The target is a bacterial polymer-forming cytoskeletal protein.

Target sequence: MIHENSQTVIGKTVTIKGEIQGSEPLIIEGTVEGRIQIDTSVMIRDSGLVKADLDAGTLNIAGGVIGNISVKEKVEIVNGGYVVGDIRAPRVVINDGASVKGHIEMEVDPEKAAARRQQNGHATSASAAAPDEQKKPGSLGGLLGRKP

Starting minibinder sequence: SSSSSSEVVRYRFLDVEVNKDGKGGFTLIDPDGNLIAQAPGDMTLSELNKLMEKMRKELERKAEEILLELKKQQ

Backbone model:
Amino acid sequence: MIHENSQTVIGKTVTIKGEIQGSEPLIIEGTVEGRIQIDTSVMIRDSGLVKADLDAGTLNIAGGVIGNISVKEKVEIVNGGYVVGDIRAPRVVINDGASVKGHIEMEVDPEKAAARRQQNGHATSASAAAPDEQKKPGSLGGLLGRKP
Amino acid sequence: SSSSSSEVVRYRFLDVEVNKDGKGGFTLIDPDGNLIAQAPGDMTLSELNKLMEKMRKELERKAEEILLELKKQQ
């Protein structure tokens, strides 16, 4: 049974030294040192500390990052978050109460920008399981009490 | 293969230092290497975010130009 909210949580008391790779959303409440490569979203909560090179699709930082960040879509540093190092992303947002020290390179890959615009325009319709196909349970009362 | 060497459009905010009190400094370099803005540490976060959003819109515009050039090669 596939869980629609599949995600991985690194708990507050966990320390990982090594590499994390994957395509599931990653939530970091503990400490990670080394390298992170997540194709989707990474969220570093206020208790989280990352001392690593971090590659992600999107990144939300409420804790600390020390290292180099390379993100495909957006980095957002929220209240309480801090970054020491270099950030490469097409969009960076620094909210009130955040801090940053290092270089920010805002860049865009034209192919990925074009693909994202197609998704926003809903160019691809869902072709699988359309749940709007419902058989009406009261099809002319035959189901409601007729006895053969 | 053919035109996979697409150019990445890049604006650089060098020596960024943004403190929790909402002030910061940086040097902004355009894709051609020209200095186009500089703040010594007194720019507000509101001003910085507005500048970054302006640069993001410029990035998207330049990315569209690059995409059109790639389509000409195909």

All structures and binding outcomes here are computed predictions, and none has been measured.

## Step 1: D15N/N49Y/E64Q

With D15N/N49Y/E64Q, predicted affinity falls sharply. In the starting binder, Asp15 makes a backbone hydrogen bond to target His103, Asn49 in the helix hydrogen-bonds to the backbone of target Ile94, and Glu64 forms a salt bridge with target Arg117. The variant cannot be placed reliably on the target. Tyrosine may be too large to stand in for asparagine, and glutamine lacks the charge for a salt bridge, but their effects cannot be separated.

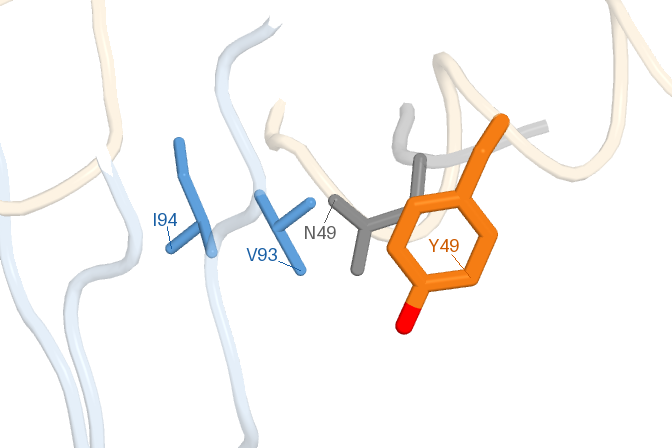
N49Y laid onto the earlier pose, with the old side chain gray, the new one orange, and target Val93 and Ile94 blue. The close-ups each come from a single predicted structure, whose polar contacts are dashed; the text goes by what most predictions agree on, which may be fewer bonds.

## Step 2: V8M/M55V/R56F

The predicted effect of V8M/M55V/R56F is positive. Binder Arg56, in the helix, sits close to target Arg91, another positive charge. Phenylalanine lies against both Arg91 and Pro90 of the target, probably trading repulsion for nonpolar contact. Binder Val55 rests on target Met106, which methionine only grazed, and Met8 extends a loop contact from target Glu107 to Val108 and Asp109. All three replacements are carried forward in the best design so far.

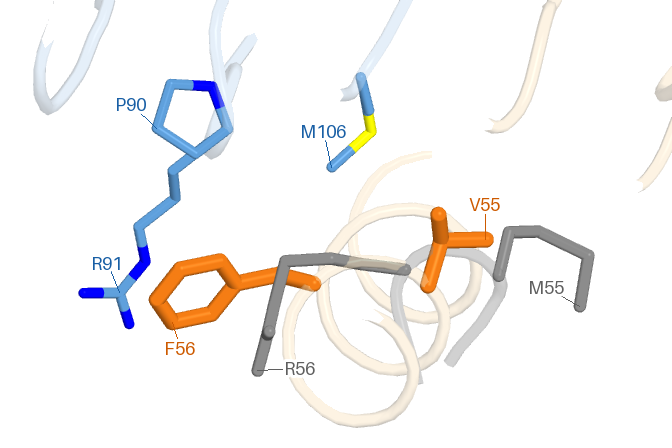
R56F and M55V beside target Pro90, Arg91 and Met106.

## Step 3: L14S/E17F/L67Q/Q73M

Predicted affinity falls with L14S/E17F/L67Q/Q73M. In the binder's strands, Leu14 leans on target His103, which the shorter serine hardly reaches, Phe17 finds little to touch, and Val16 loses target Val100. In its helix, Gln67 adds target Pro110 to a contact with Ala114, while position 73 remains unengaged. Thinner packing along the strands is a plausible cause.

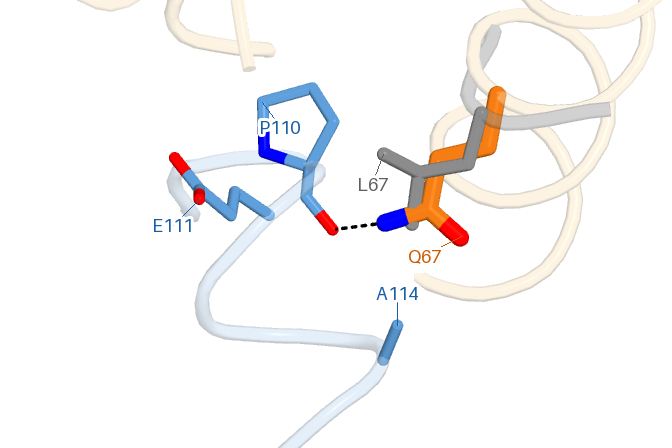
L67Q with target Pro110, Glu111 and Ala114.

## Step 4: V9L/L45M/L48F/V55Y

V9L/L45M/L48F/V55Y has a large negative predicted effect. Binder Leu9 keeps the backbone bond to target Val108, and in the helix Met45 gains target Asn95 and Phe48 settles on target Ile94. However, binder Tyr55 gives up valine's contact with target Met106, Arg10 loses its packing against target Glu105, and Leu59 leaves target Glu107. Larger side chains may be adding contacts in one place while spoiling the fit in another.

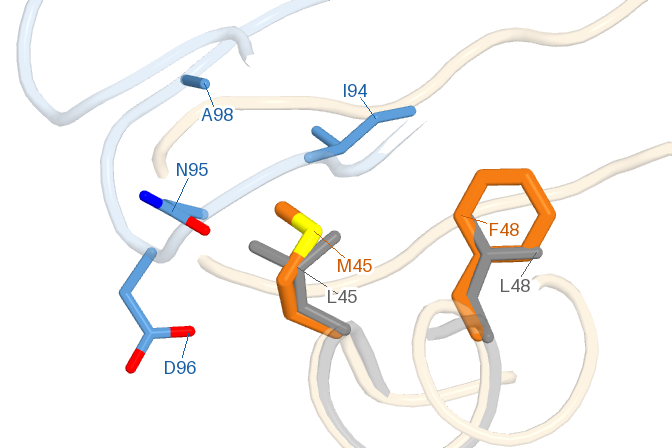
L45M and L48F near target Ile94, Asn95, Asp96 and Ala98.

## Step 5: M8Y

M8Y leaves predicted affinity about the same. Tyrosine in this binder loop covers target Glu107, Val108 and Asp109 just as methionine does, although binder Arg10 loses its hold on target Glu105. The loop seems to accept either large side chain, and the best design so far keeps methionine.

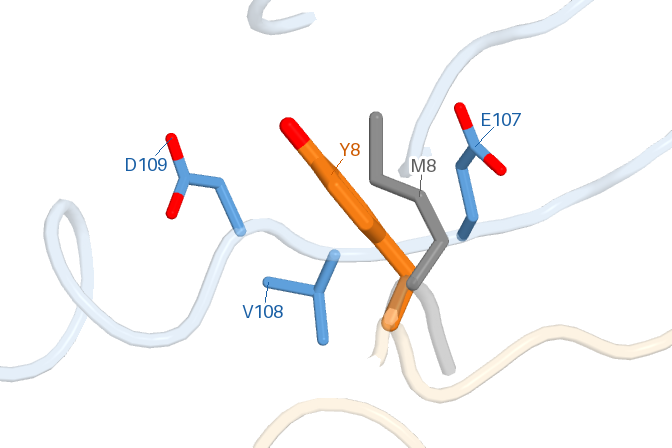
M8Y alongside target Glu107, Val108 and Asp109.

## Step 6: E7R/R12N/D15E/E53D

For E7R/R12N/D15E/E53D, predicted affinity falls steeply. No dependable complex emerges, so only the old contacts offer clues. Binder Arg12 lies against target Glu105, and binder Glu53 forms a salt bridge with target Arg91; shorter side chains may reach neither partner. The charge reversal at binder position 7, near target Pro110, and the longer acid at position 15, by target His103, could also contribute.

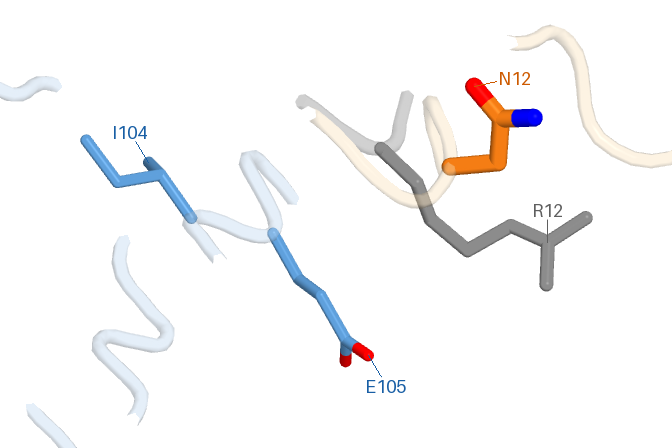
R12N laid onto the earlier pose, with target Ile104 and Glu105.

## Step 7: A63P

The single replacement A63P has a strongly negative predicted effect. Binder Ala63 sits in the helix, just brushing target Val108 and Pro110. With proline the binder shifts: this position meets target Ala113, and binder Phe13 stops packing against target Ile104. Proline lacks the backbone NH that a helical hydrogen bond needs, so a distorted helix is the likely cause.

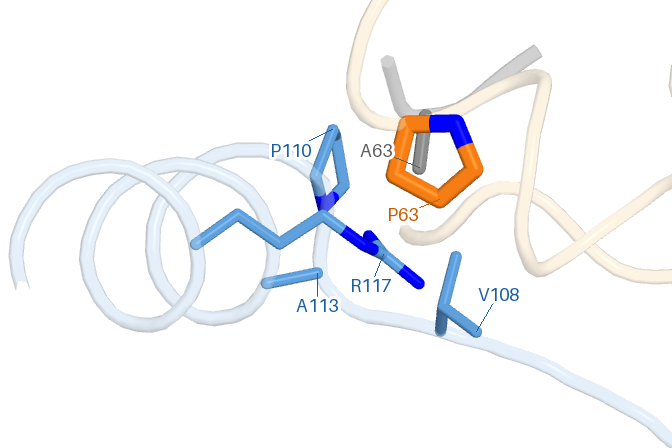
A63P among target Val108, Pro110, Ala113 and Arg117.

## Step 8: D15E/V18I/M52F

Predicted affinity holds roughly steady with D15E/V18I/M52F. Binder Glu15 keeps the backbone bond to target His103, Ile18 in the second strand adds packing against target Val100, and Phe52 in the helix covers the same target Val92, Ile94 and Met106 as methionine. Each replacement preserves its position's acidic or hydrophobic character, which may explain the tolerance. The set is not adopted.

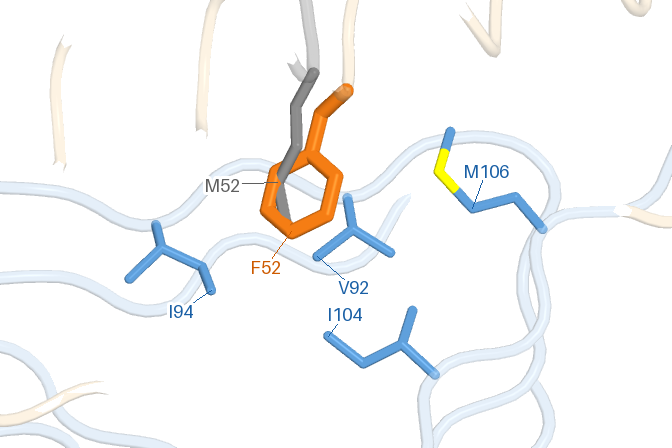
M52F facing target Val92, Ile94, Ile104 and Met106.

## Step 9: V9I/R10K/V16R/L48G

A large fall in predicted affinity follows V9I/R10K/V16R/L48G. The variant's position on the target is uncertain. The first two replacements are conservative, but binder Val16 nestles against target Val100 and Ile104, a nonpolar site that probably suits a long, charged arginine poorly. Glycine at position 48 may also loosen the binder's helix, though neither idea is tested alone.

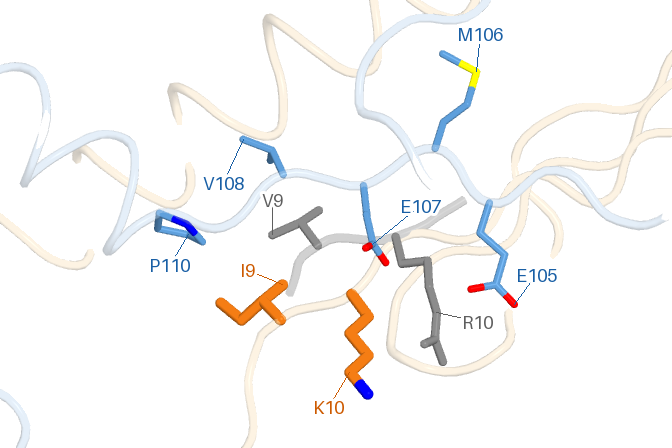
R10K and V9I laid onto the earlier pose, with target Glu105 to Val108 and Pro110.

## Step 10: R10Q/L59I/A63N

The predicted effect of R10Q/L59I/A63N is strongly negative. Binder Gln10 loses arginine's salt bridge to target Glu105, Ile59 no longer reaches target Glu107, and Asn63 only skims target Val108. The binder moves, and its Val9 loses the backbone bond to target Val108. Isoleucine and asparagine favor helices less than leucine and alanine do, so a disturbed helix may be partly responsible.

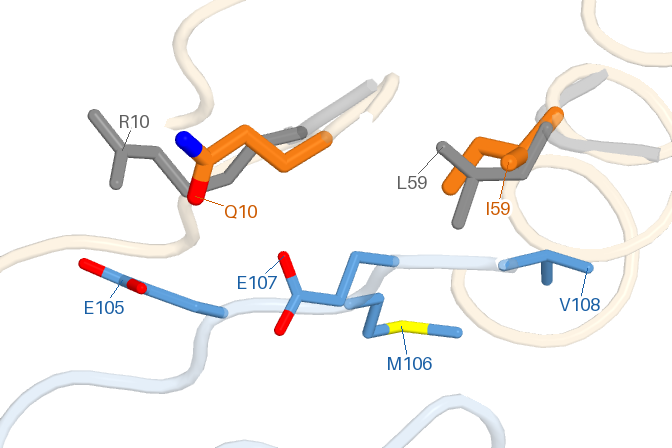
R10Q and L59I with target Glu105, Met106, Glu107 and Val108.

## Step 11: R10N

R10N makes little difference to predicted affinity. Asparagine in the binder's first strand still lies against target Glu105 and Glu107, and a hydrogen bond to Glu105 takes the place of the salt bridge. A positive charge therefore appears dispensable here, even beside two acids. Arginine stays in the best design so far.

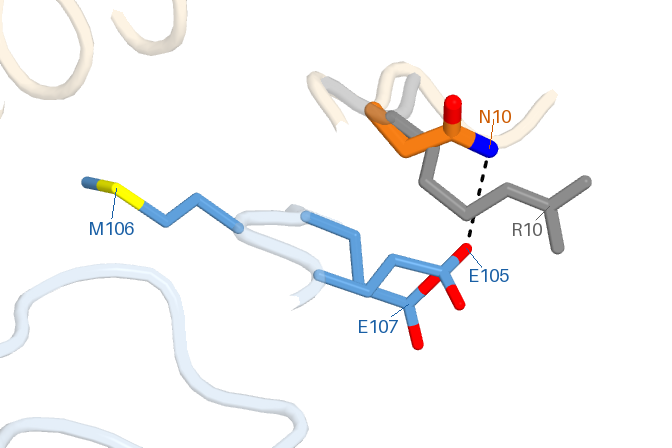
R10N next to target Glu105, Met106 and Glu107.

## Step 12: V55F

With V55F, predicted affinity falls a long way. Binder Val55 fits against target Met106, whereas the bigger phenylalanine scarcely meets it, and binder Arg10 parts from target Glu105. Tyrosine also lost the Met106 contact in step 4. This isolated replacement suggests that an aromatic ring cannot be accommodated where valine sits.

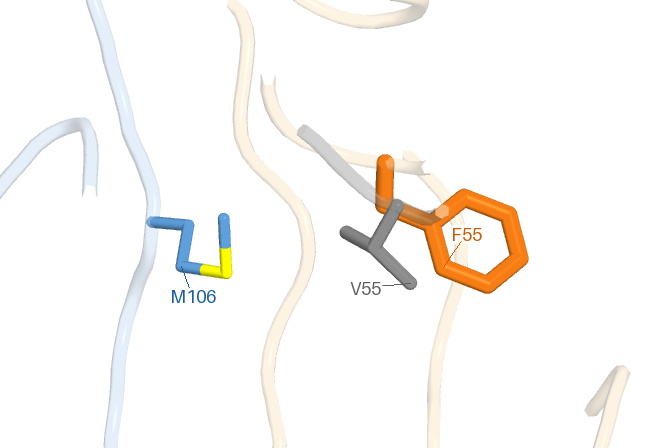
V55F and target Met106.

## Step 13: E58D

Predicted affinity rises with E58D. Neither acid at this position in the binder's helix has a lasting contact with the target. Binder Leu51 newly touches target Leu140, but the contacts do not clearly explain the gain. Asp58 becomes part of the best design so far.

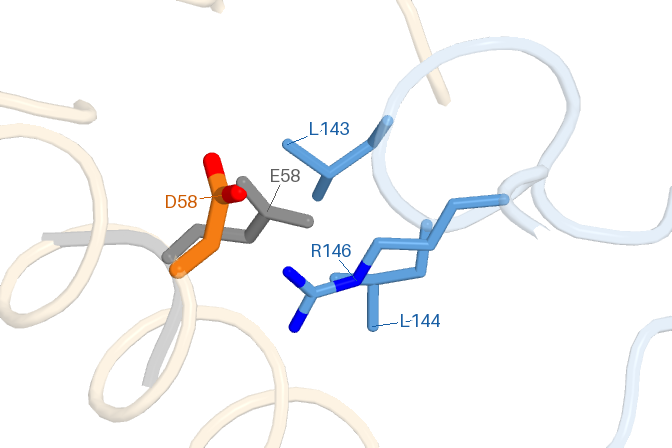
E58D shown with target Leu143, Leu144 and Arg146.

## Step 14: M52Y

M52Y has a negative predicted effect. Binder Tyr52 touches target Val92, Ile94 and Met106, as methionine does, while binder Leu51 loses target Leu140. Phenylalanine was tolerated here in step 8, albeit with other replacements, so the cost may come from pressing a polar hydroxyl into a hydrophobic patch.

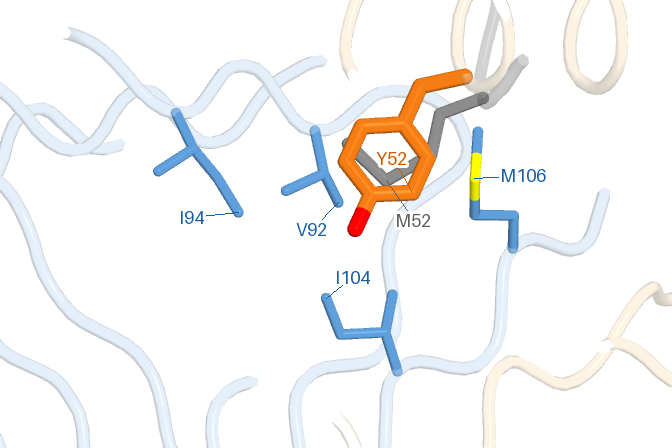
M52Y facing target Val92, Ile94, Ile104 and Met106.

## Step 15: V18I/L45I/L59A/L67A

With V18I/L45I/L59A/L67A, predicted affinity rises. Binder Ile18 keeps its backbone bond and moves its packing from target Ile94 to Val100, while binder Ile45 touches target Asn95 as well as Ile94. Farther along the helix, binder Ala59 retains only target Val108, and Ala67 meets target Pro110 instead of Ala114.

The binder shifts, bringing its Phe56 onto target Val108 and its Glu64 against target Arg117, while its Leu51 leaves target Leu140. Trimming the leucines may let the helix settle more favorably, although no replacement can take the credit alone. All four join the best design so far.

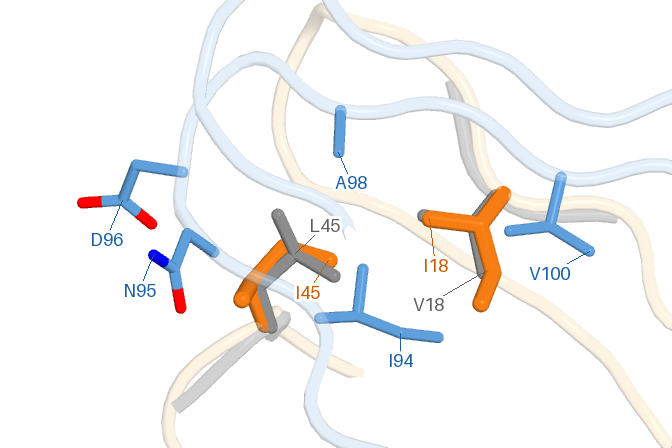
V18I and L45I with target Ile94, Asn95, Asp96, Ala98 and Val100.

## Step 16: R12V/V16S/D58I

For R12V/V16S/D58I, the predicted effect is negative. Binder Val12 still touches target Glu105, and Ile58 gains target Leu140. Binder Ser16 keeps the backbone bond to target Gly102 and the contact with Ile104, but loses Val100. A small polar side chain probably covers this nonpolar site poorly, and giving up the aspartate favored in step 13 may add to the cost.

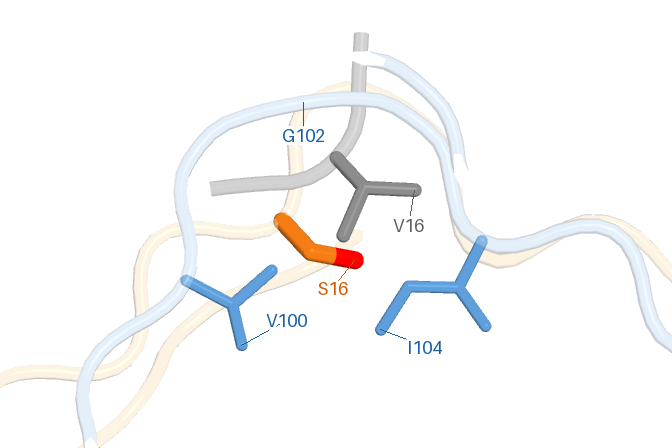
V16S beside target Val100, Gly102 and Ile104.

## Step 17: I18T/F56M/K57R/R61A

Predicted affinity falls after I18T/F56M/K57R/R61A. Binder Thr18 exchanges packing against target Val100 for a hydrogen bond to its backbone. Binder Met56 keeps target Arg91 but loses Pro90 and Val108, while binder positions 57 and 61 have little or no contact either way. The lost hydrophobic packing seems to outweigh the polar gains, which include a salt bridge from binder Glu17 to target Lys101.

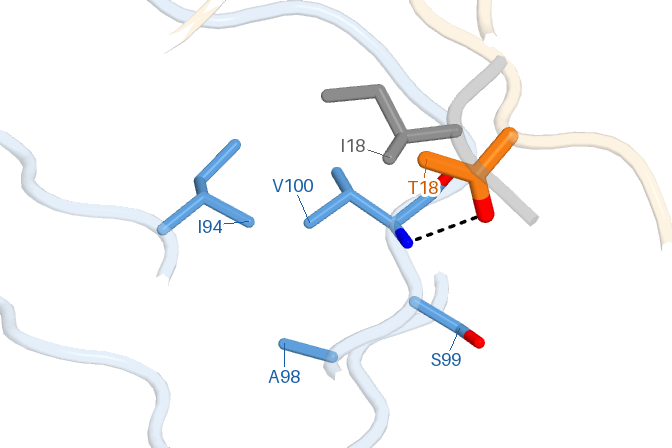
I18T near target Ile94, Ala98, Ser99 and Val100.

## Step 18: V9I/E17W/A63L/E64A

V9I/E17W/A63L/E64A brings a steep fall in predicted affinity. No trustworthy arrangement of the complex is found. In the best design so far, binder Ala63 fits against target Val108 and Pro110, where leucine may be too bulky. Binder Glu64 lies on target Ala113 and forms a salt bridge with target Arg117, which alanine cannot make. The two strand replacements may share the responsibility.

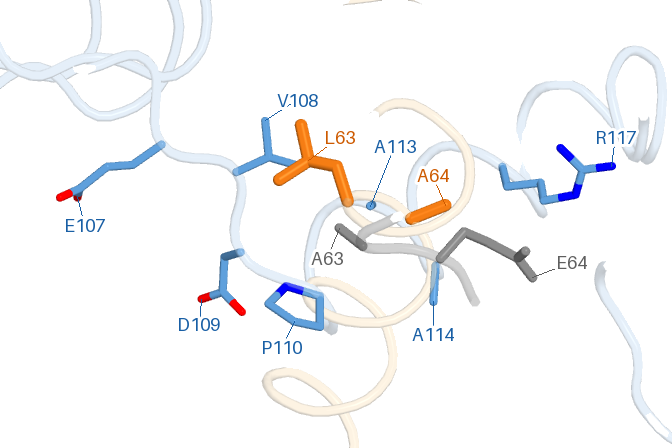
A63L and E64A laid onto the earlier pose, with target residues including Val108, Pro110, Ala113 and Arg117.

## Step 19: F13M/F56R/E69S

The predicted effect of F13M/F56R/E69S is negative. Binder Met13 keeps the backbone bond to target Ile104, but its side chain covers only target Met106, where phenylalanine spans both. Binder Arg56 loses target Pro90 and Val108 and again puts a positive charge by target Arg91, whose salt bridge with binder Glu53 disappears. Binder position 69 stays out of contact. The result is consistent with the repulsion proposed in step 2.

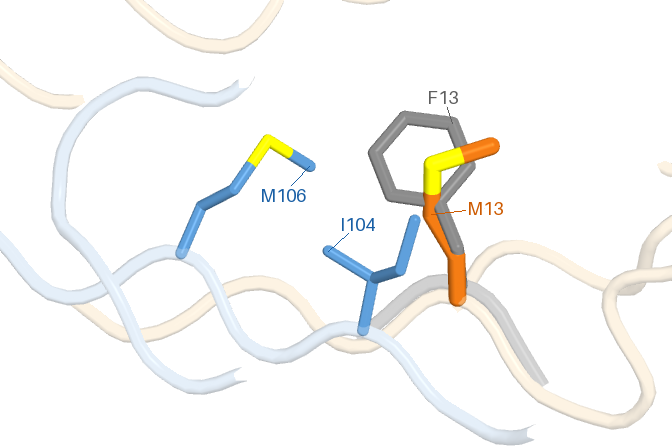
F13M against target Ile104 and Met106.

## What this target wants from a binder

The best design overall comes from step 15. It carries V8M/V18I/L45I/M55V/R56F/E58D/L59A/L67A, and its predicted affinity is far above that of the start.

Final sequence: SSSSSSEMVRYRFLDVEINKDGKGGFTLIDPDGNLIAQAPGDMTISELNKLMEKVFKDAERKAEEIALELKKQQ

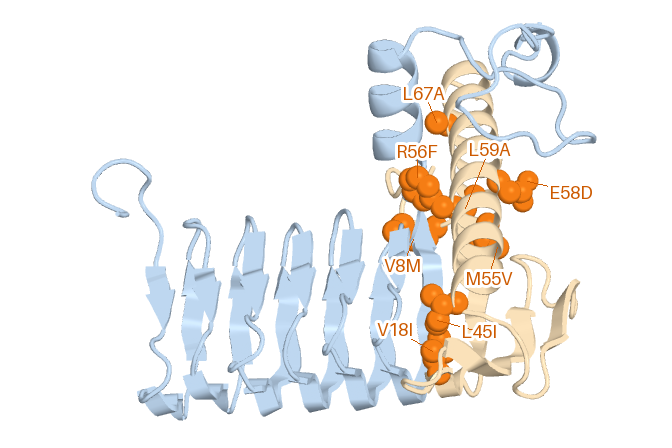
The final complex, with the target pale blue, the binder pale orange and the side chains that differ from the start as orange spheres.

The predictions favor a binder that pairs its strands with the target's backbone from Val100 to Val108, through binder positions 9, 11, 13, 16 and 18. Hydrophobic side chains support that pairing: phenylalanine at 13 over target Ile104 and Met106, valine at 16, and valine or isoleucine at 18. Binder position 10 accepts arginine or asparagine beside the target's glutamates, and position 8 accepts methionine or tyrosine.

Along the binder's helix, they favor nonpolar residues at 45 and 52 around target Ile94, a compact valine at 55 against target Met106, and phenylalanine at 56 by target Pro90 and Arg91. Small alanines at 59, 63 and 67 face target Val108 and Pro110, and glutamates at 53 and 64 pair with target Arg91 and Arg117. Aspartate is preferred at 58, for unclear reasons.

The clearest things to avoid in the binder, each predicted from a single replacement, are tyrosine at 52, phenylalanine at 55 and proline at 63. Combined replacements also argue, less firmly, against polar residues at 16 and 18, arginine at 56, larger side chains at 63 and removal of the charge at 64.